The target is stage V sporulation protein S from Clostridia, or possibly one domain of it: MEVLKVSSKTDVRRLGRALYHALKENGGEAVLQAMGAGAISQAVKGVAVARGLAAPEGADLKVVPGLTRVTVDGAERKAMQLRVFWR

The starting design was a 78-residue minibinder: SVDFDDDEFDEVLERLSPDQVEPALQAFVNLFLEADDDDDDDDDGGGDDDDDDDTISSIVRRLFARFFQLLLELLENS

In silico complex, binder last:
């Protein structure tokens, strides 16, 4: 399972394509990880782009959000993880 | 980008329990997917006429603002 790290500066279209390809290469499952409101906004937009890429193939994406703690530069922060499933 | 501070959002998330946050996150994601996916209501019968140039960004902004407001209410409702 691949974890895609998202930031508030992430290009939404590039993220959507990366998510789409990760789903195809990882058996229909991928995770977006976003820390902070800006990153979460970009992650949700990226899912929308990936849905647009998947729709012509007759697929739909299911998203299951959760929280996790990660260490960034020696500090612990909460991160949102969006688990995305093909179908 | 969103209008509120990342530090403020992180502080609210830190104070809430996972049991409070995860259902709100699920509801937010569900609302976003439904709003992005549908408009099946058809009740207008008339099309709107304008192009939707930034519909995704507008939807995400409004839903995220409501999501954050819900988190603040959960925190106050302690």
């Amino acid at each position: 399972m691949e974890v895609l790290k998202v930031s508030s500066k992430t290009d939404v279209r590039r993220l959507g394509r990366a998510l789409y390809h990760a789903l195809k290469e990882n058996g229909g499952e991928a995770v977006l990880q976003a820390m902070g409101a800006g990153a979460i906004s970009q992650a949700v937009k990226g899912v929308a782009v990936a849905r647009g890429l998947a729709a012509p193939e007759g697929a739909d994406l299911k998203v299951v959000p959760g929280l996790t703690r990660v260490t960034v530069d020696g500090a612990e922060r909460k991160a949102m993880q969006l688990r995305v499933f093909w179908r | 980008s969103v209008d509120f501070d990342d530090d403020e959002f992180d502080e609210v998330l830190e104070r809430l329990s996972p049991d409070q946050v995860e259902p709100a996150l699920q509801a937010f994601v569900n609302l976003f997917l439904e709003a992005d996916d549908d408009d099946d209501d058809d009740d207008d019968g008339g099309g709107d006429d304008d192009d939707d140039d930034d519909t995704i960004s507008s939807i995400v902004r409004r839903l995220f603002a409501r999501f954050f407001q819900l988190l603040l209410e959960l925190l106050e409702n302690s």

The site spanned a helix and the neighboring strands of the target. The helix offered small and nonpolar residues such as Ala37, Ile40, Val44 and Ala48, and the strands added Val63, Pro65, Leu67 and Met80. Around them lay the positively charged Lys45, Arg51, Arg69, Arg77 and Lys78. The binder met this surface with three helices and some loop residues.

All structures and binding outcomes here were computed, and none was measured. Each variant made one substitution in the parent, meaning the best design up to that point.

## Tyrosine at 64

With tyrosine in place of Phe64, predicted affinity fell. In the parent, this residue of the binder's third helix lay against the target's Ala37 and Ile40, but the variant could not be placed on the target with confidence. Tyrosine adds only a hydroxyl, which suggests that a polar group was unwelcome on this nonpolar patch.

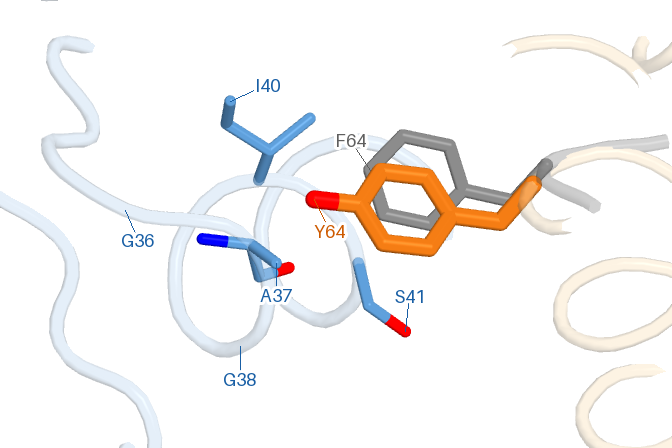
Tyrosine in place of Phe64 near the target's Ala37 and Ile40, with the old side chain gray, the new one orange and target residues blue. Dashes in these pictures mark polar contacts in a single prediction; the text follows the consensus of the predictions, so the two can differ.

## Aspartate at 64

Aspartate in place of Phe64 was also predicted to bind worse, and its position on the target was uncertain. A short, charged side chain would cover less of the target's Ala37 and Ile40, and neither could repay the cost of stripping water from a carboxylate.

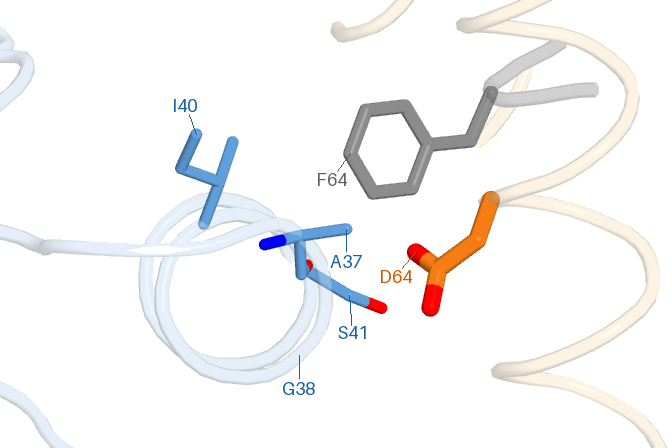
Aspartate in place of Phe64, with the target's Ala37, Ile40 and Ser41.

## Threonine at 6

The variant with threonine in place of Asp6 underperformed in silico. From the binder's first helix, the aspartate had touched the target's Gly36 and hydrogen-bonded to the backbone of Ala37 and Gly38. No reliable complex emerged with threonine. Backbone NH groups at the start of a helix suit a carboxylate, and a neutral, branched side chain may have been a poor stand-in.

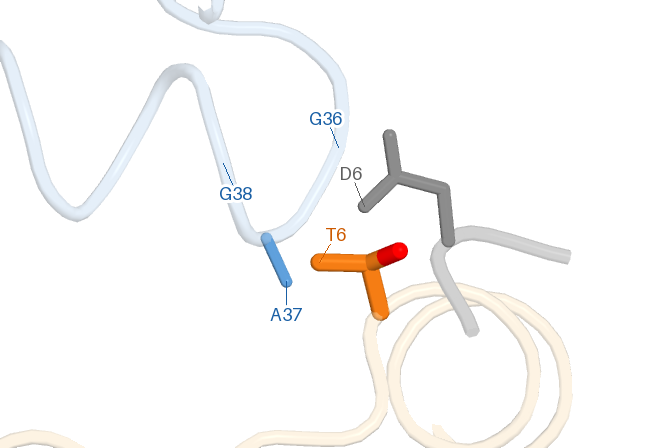
Threonine in place of Asp6, laid onto the parent's pose beside the target's Gly36, Ala37 and Gly38.

## Methionine at 64

Methionine in place of Phe64 raised predicted affinity, and this variant became the parent. It touched the same target residues, Ala37 and Ile40, so the contacts alone did not explain the gain. Unlike tyrosine and aspartate, methionine kept the position nonpolar, and its flexible chain may have fitted more comfortably than a rigid ring.

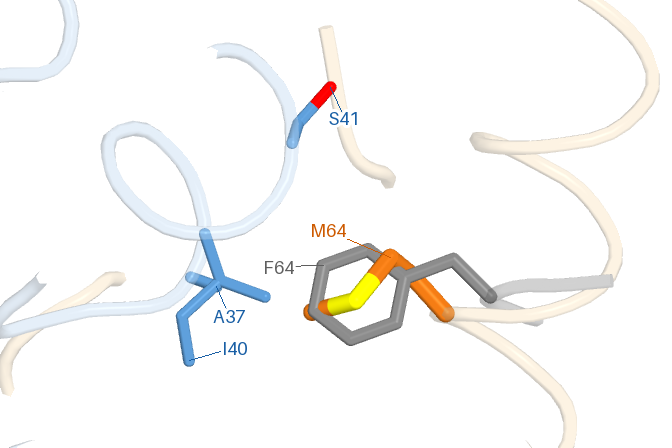
Methionine in place of Phe64, with the target's Ala37, Ile40 and Ser41.

## Asparagine at 10

Putting asparagine in place of Asp10 left predicted affinity about the same, so it was not kept. The binder's first helix lost a salt bridge to the target's Arg77, and the neutral amide only grazed that residue and Gly36. Elsewhere, the binder's Ile56 gained contact with the target's Lys45. The bridge appeared dispensable, as exposed ion pairs often are.

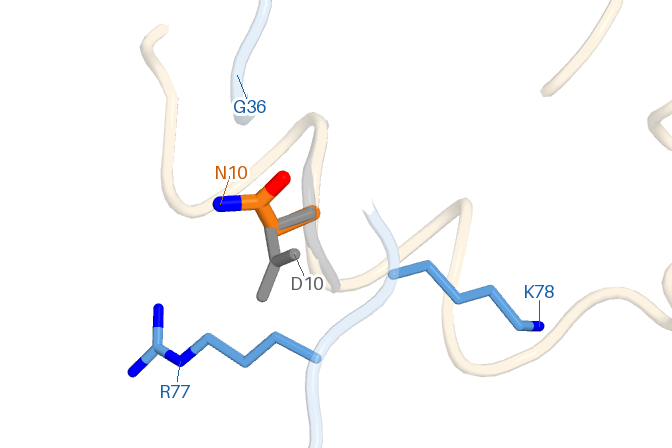
Asparagine in place of Asp10, near the target's Gly36, Arg77 and Lys78.

## Phenylalanine at 25

With phenylalanine in place of Leu25, the design was expected to be a stronger binder, and it took over as parent. From the second helix, leucine had lain against the target's Pro65, Gly66, Leu67 and Met80. The ring gave up Leu67 but reached Leu82, plausibly filling this nonpolar surface better. The target's Lys78 also gained a salt bridge with the binder's Glu14 and a contact with its Pro18.

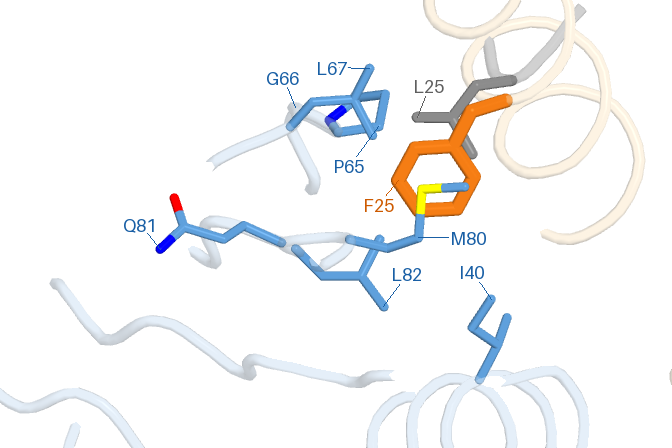
Phenylalanine in place of Leu25, among the target's Pro65, Gly66, Leu67, Met80 and Leu82.

## Leucine at 56

Leucine in place of Ile56 made no real difference in silico, and the parent stayed. This third-helix position kept its contact with the target's Ala48 and added Lys45, while the binder's Asp6 lost its hydrogen bonds to the backbone of the target's Ala37 and Gly38. Either the changes offset each other or neither counted for much.

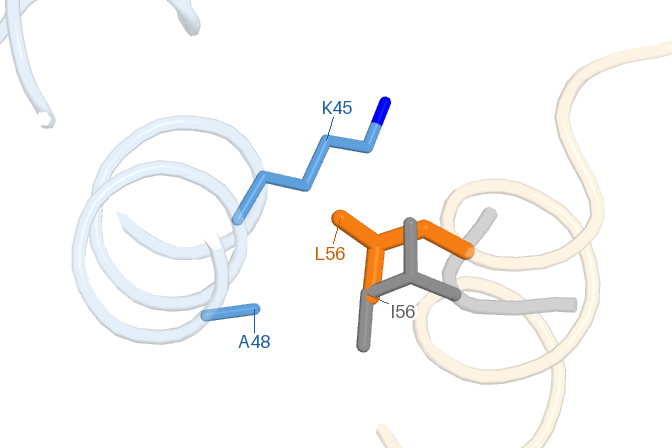
Leucine in place of Ile56, beside the target's Lys45 and Ala48.

## Lysine at 9

Predicted affinity fell sharply with lysine in place of Phe9. The ring, on the binder's first helix, had covered the target's Gly36, Ala37 and Ile40, and the model found no convincing arrangement without it. Lysine probably lost that close fit while bringing a charge to a patch with nothing to balance it.

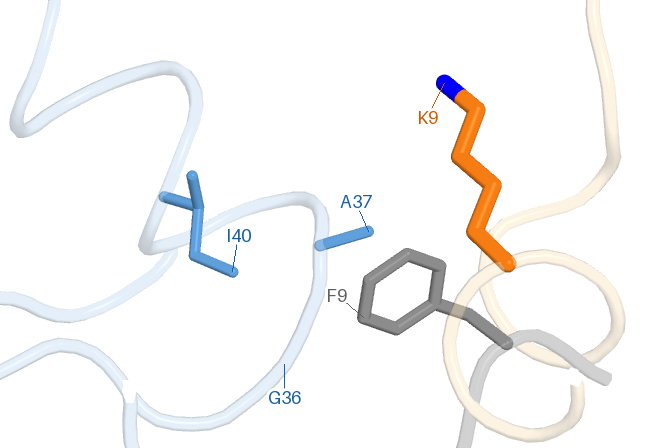
Lysine in place of Phe9, with the target's Gly36, Ala37 and Ile40.

## Tryptophan at 10

Tryptophan in place of Asp10 made the design much less likely to bind, by the model, and left its placement unresolved. Asparagine had already given up the salt bridge to the target's Arg77 at no evident cost. The likelier problem was therefore bulk, with a large indole crowding a spot that suited small polar residues.

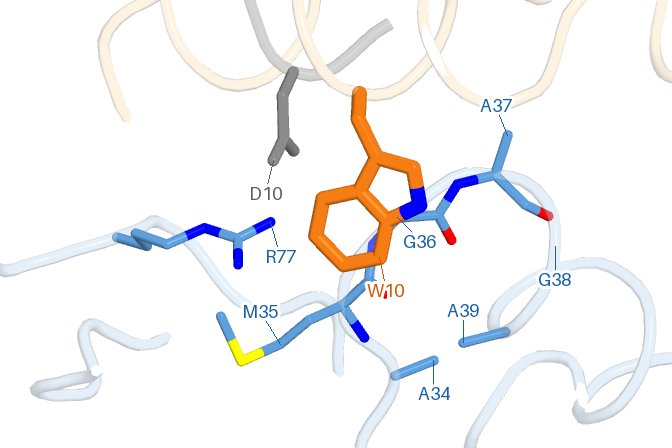
Tryptophan in place of Asp10, laid onto the parent's pose near the target's Gly36, Ala37 and Arg77.

## Alanine at 21

The variant with alanine in place of Val21 was predicted to bind far worse. Valine, on the second helix, had rested against the target's Leu67, which alanine scarcely reached. The binder also lost Phe4's contact with the target's Ala37, Asp6's hydrogen bond to that residue and Glu14's salt bridge to Lys78. Removing a little nonpolar bulk seemed to loosen the interface well beyond the substitution.

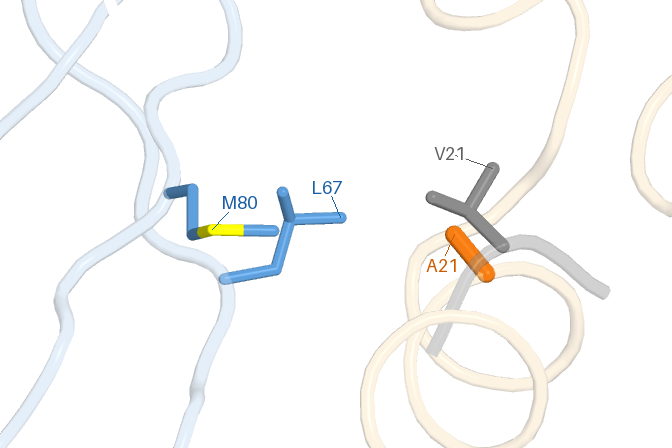
Alanine in place of Val21, with the target's Leu67 and Met80.

## Glutamine at 16

Glutamine in place of Leu16 underperformed badly in silico, yielding no trustworthy complex. Leu16 sat in the loop between the binder's first two helices and hydrogen-bonded through its backbone to the target's Lys78. Glutamine has the same backbone, so that contact did not explain the loss. The leucine side chain may have held the loop in shape.

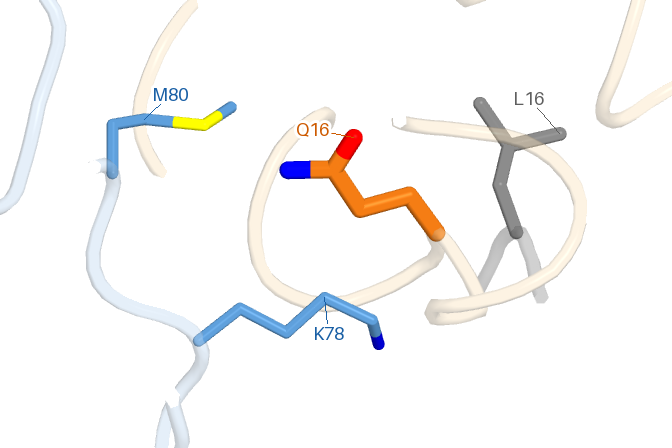
Glutamine in place of Leu16, laid onto the parent's pose near the target's Lys78 and Met80.

## Tryptophan at 9

With tryptophan in place of Phe9, the design was expected to be a much weaker binder, and the model could not settle where it sat. Keeping an aromatic ring opposite the target's Gly36, Ala37 and Ile40 was not enough. Together with the lysine result, this suggested a snug nonpolar space sized for phenylalanine.

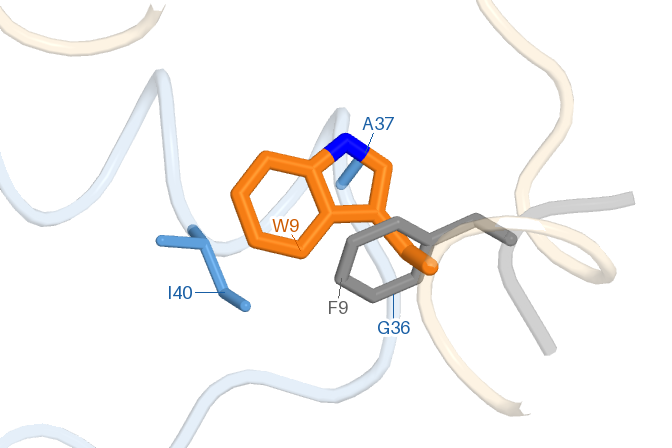
Tryptophan in place of Phe9, beside the target's Gly36, Ala37 and Ile40.

## Aspartate at 57

Aspartate in place of Ser57 outperformed the parent in silico and was carried forward. The serine, on the third helix, had only brushed the target's Lys45, whereas aspartate formed a salt bridge with it. The gain probably came from giving a nearby positive charge a partner without disturbing the other contacts.

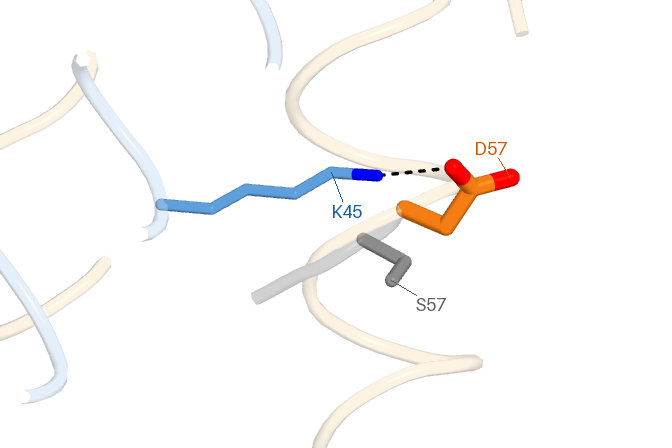
Aspartate in place of Ser57, with the target's Lys45.

## Valine at 25

Valine in place of Phe25 sent predicted affinity steeply down. It still touched the target's Pro65 and Met80 but traded Leu82 for Leu67. Although the binder's Phe67 gained contact with the target's Met80, its Leu13 and Val21 lost theirs, and its Glu14 drew away from Arg77. With phenylalanine ahead of leucine and valine far behind phenylalanine, this position appeared to reward nonpolar bulk.

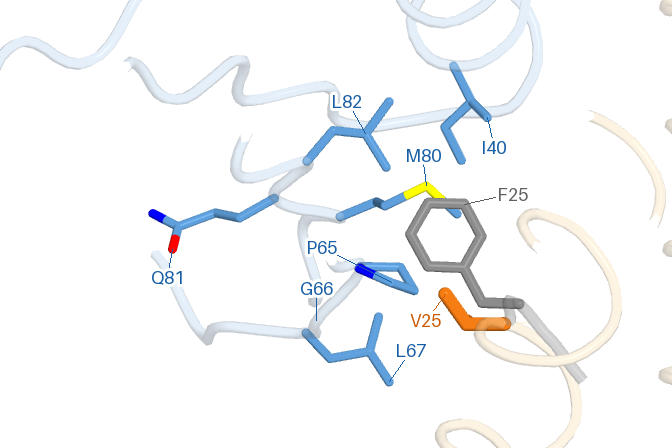
Valine in place of Phe25, among the target's Pro65, Leu67, Met80 and Leu82.

## Lysine at 21

Lysine in place of Val21 was far less likely to bind, by the model, which offered no dependable structure for the complex. In this parent, valine touched the target's Leu67 and Met80. Lysine would bring a charge onto those nonpolar residues, close to the target's own Lys78. Read alongside alanine, it implied a need for both adequate size and nonpolar character.

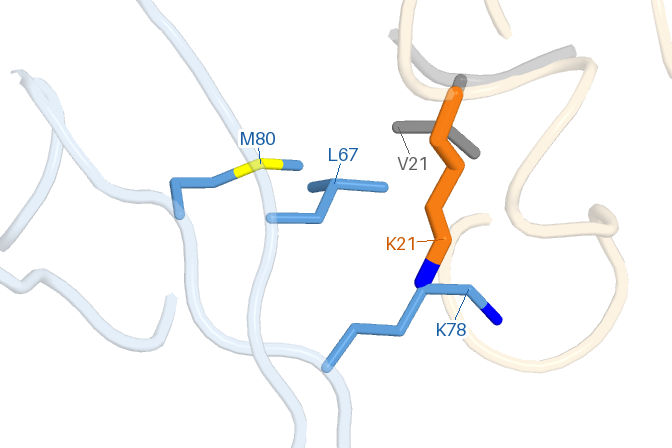
Lysine in place of Val21, laid onto the parent's pose near the target's Leu67, Lys78 and Met80.

## Isoleucine at 16

Predicted binding was much worse with isoleucine in place of Leu16, and the docking became uncertain. The parent's backbone hydrogen bond to the target's Lys78 again offered no direct explanation. Since both polar glutamine and nonpolar isoleucine fared poorly, the loop may have depended on leucine's particular shape.

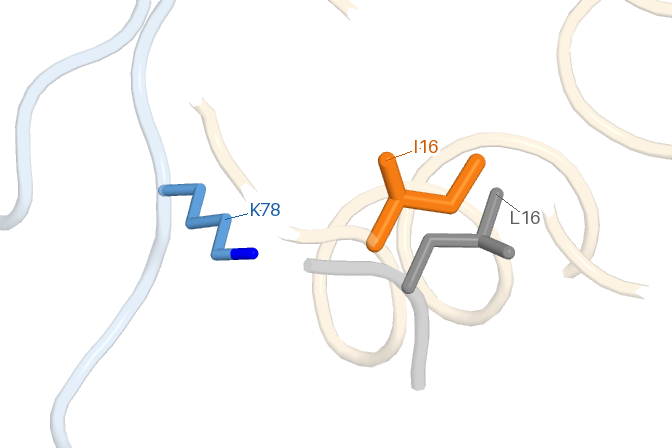
Isoleucine in place of Leu16, beside the target's Lys78.

## Isoleucine at 60

Isoleucine in place of Val60 lowered predicted affinity. Both side chains reached from the third helix to the target's Ser41, Val44 and Lys45. Elsewhere, the binder's Pro18 gained contact with the target's Leu67, while its Phe28 lost Ile40. The extra carbon may have nudged the helices apart, though the contacts gave no clear cause.

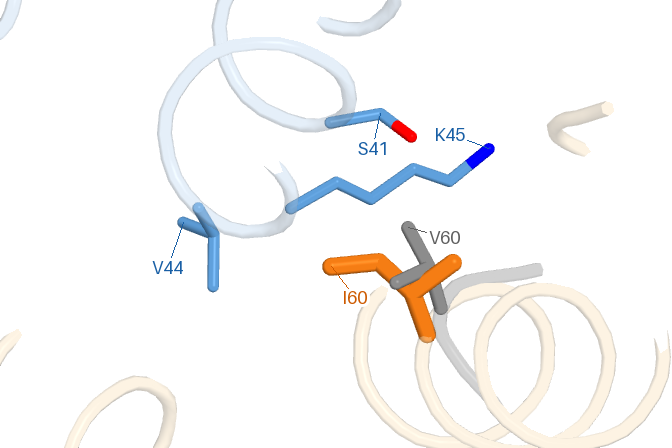
Isoleucine in place of Val60, with the target's Ser41, Val44 and Lys45.

## Aspartate at 18

With aspartate in place of Pro18, predicted affinity rose sharply, and the substitution was kept. Proline, at the start of the second helix, had simply leaned on the target's Lys78. Aspartate formed salt bridges with Arg69 and Lys78 and touched Leu67. The binder's Phe25 gained the target's Gly66, Leu67 and Ala79 while losing Leu82, and its Leu13 and Val21 lost contact with Met80. Setting a negative charge between positive neighbors was the most plausible source of the gain.

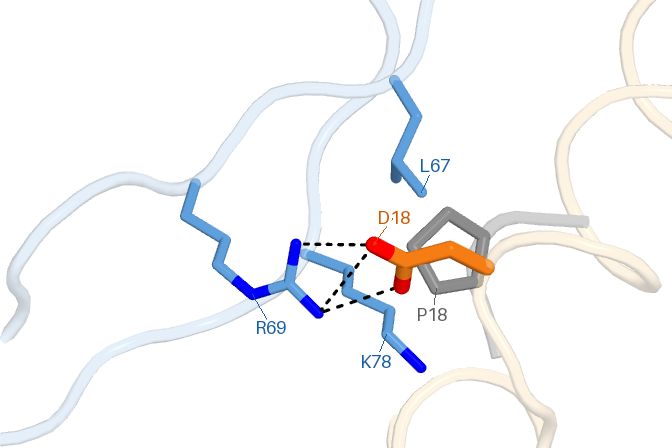
Aspartate in place of Pro18, with the target's Leu67, Arg69 and Lys78.

## The final design

That variant was the best overall, carrying Asp18, Phe25, Asp57 and Met64. It was predicted to bind far better than the starting design, with a confidently modelled interface.

Its sequence was: SVDFDDDEFDEVLERLSDDQVEPAFQAFVNLFLEADDDDDDDDDGGGDDDDDDDTIDSIVRRLMARFFQLLLELLENS

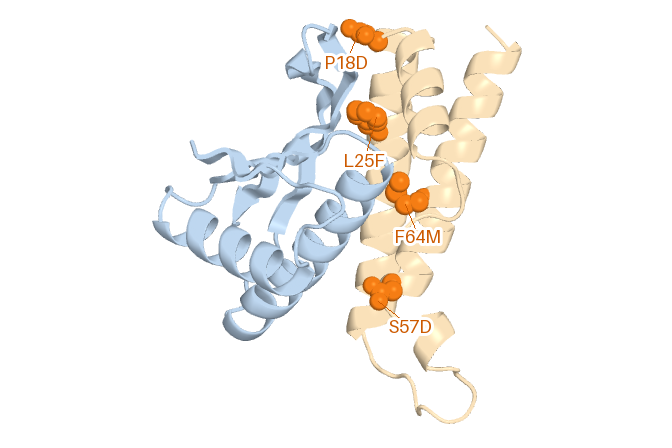
The final complex, with the target pale blue, the binder pale orange and the side chains that differ from the start as orange spheres.

## What this target wants

The predictions favored a closely fitted nonpolar center. On the target's helix, that meant binder Phe9 and Met64 over Ala37 and Ile40, with Val60 against Ser41, Val44 and Lys45. On the strands, it meant a large ring at binder position 25 across Pro65, Leu67 and Met80, with Val21 beside Leu67. The binder's Phe28, Val29, Phe32 and Leu33 extended this surface but were never varied.

Around that center, the predictions favored well-placed acids: binder Asp18 toward the target's Arg69 and Lys78, Asp57 toward Lys45, and Asp6 by the backbone at the start of the target's helix. The binder's Asp36 and Asp37 paired with Arg51, though their value went untested. Position 10 accepted a small neutral amide and position 56 either leucine or isoleucine, while the loop preferred to keep Leu16.

The changes to avoid, by the model, were charge at binder positions 9, 21 and 64, a hydroxyl on the ring at 64, smaller side chains at 21 and 25, and added bulk at 9, 10 and 60.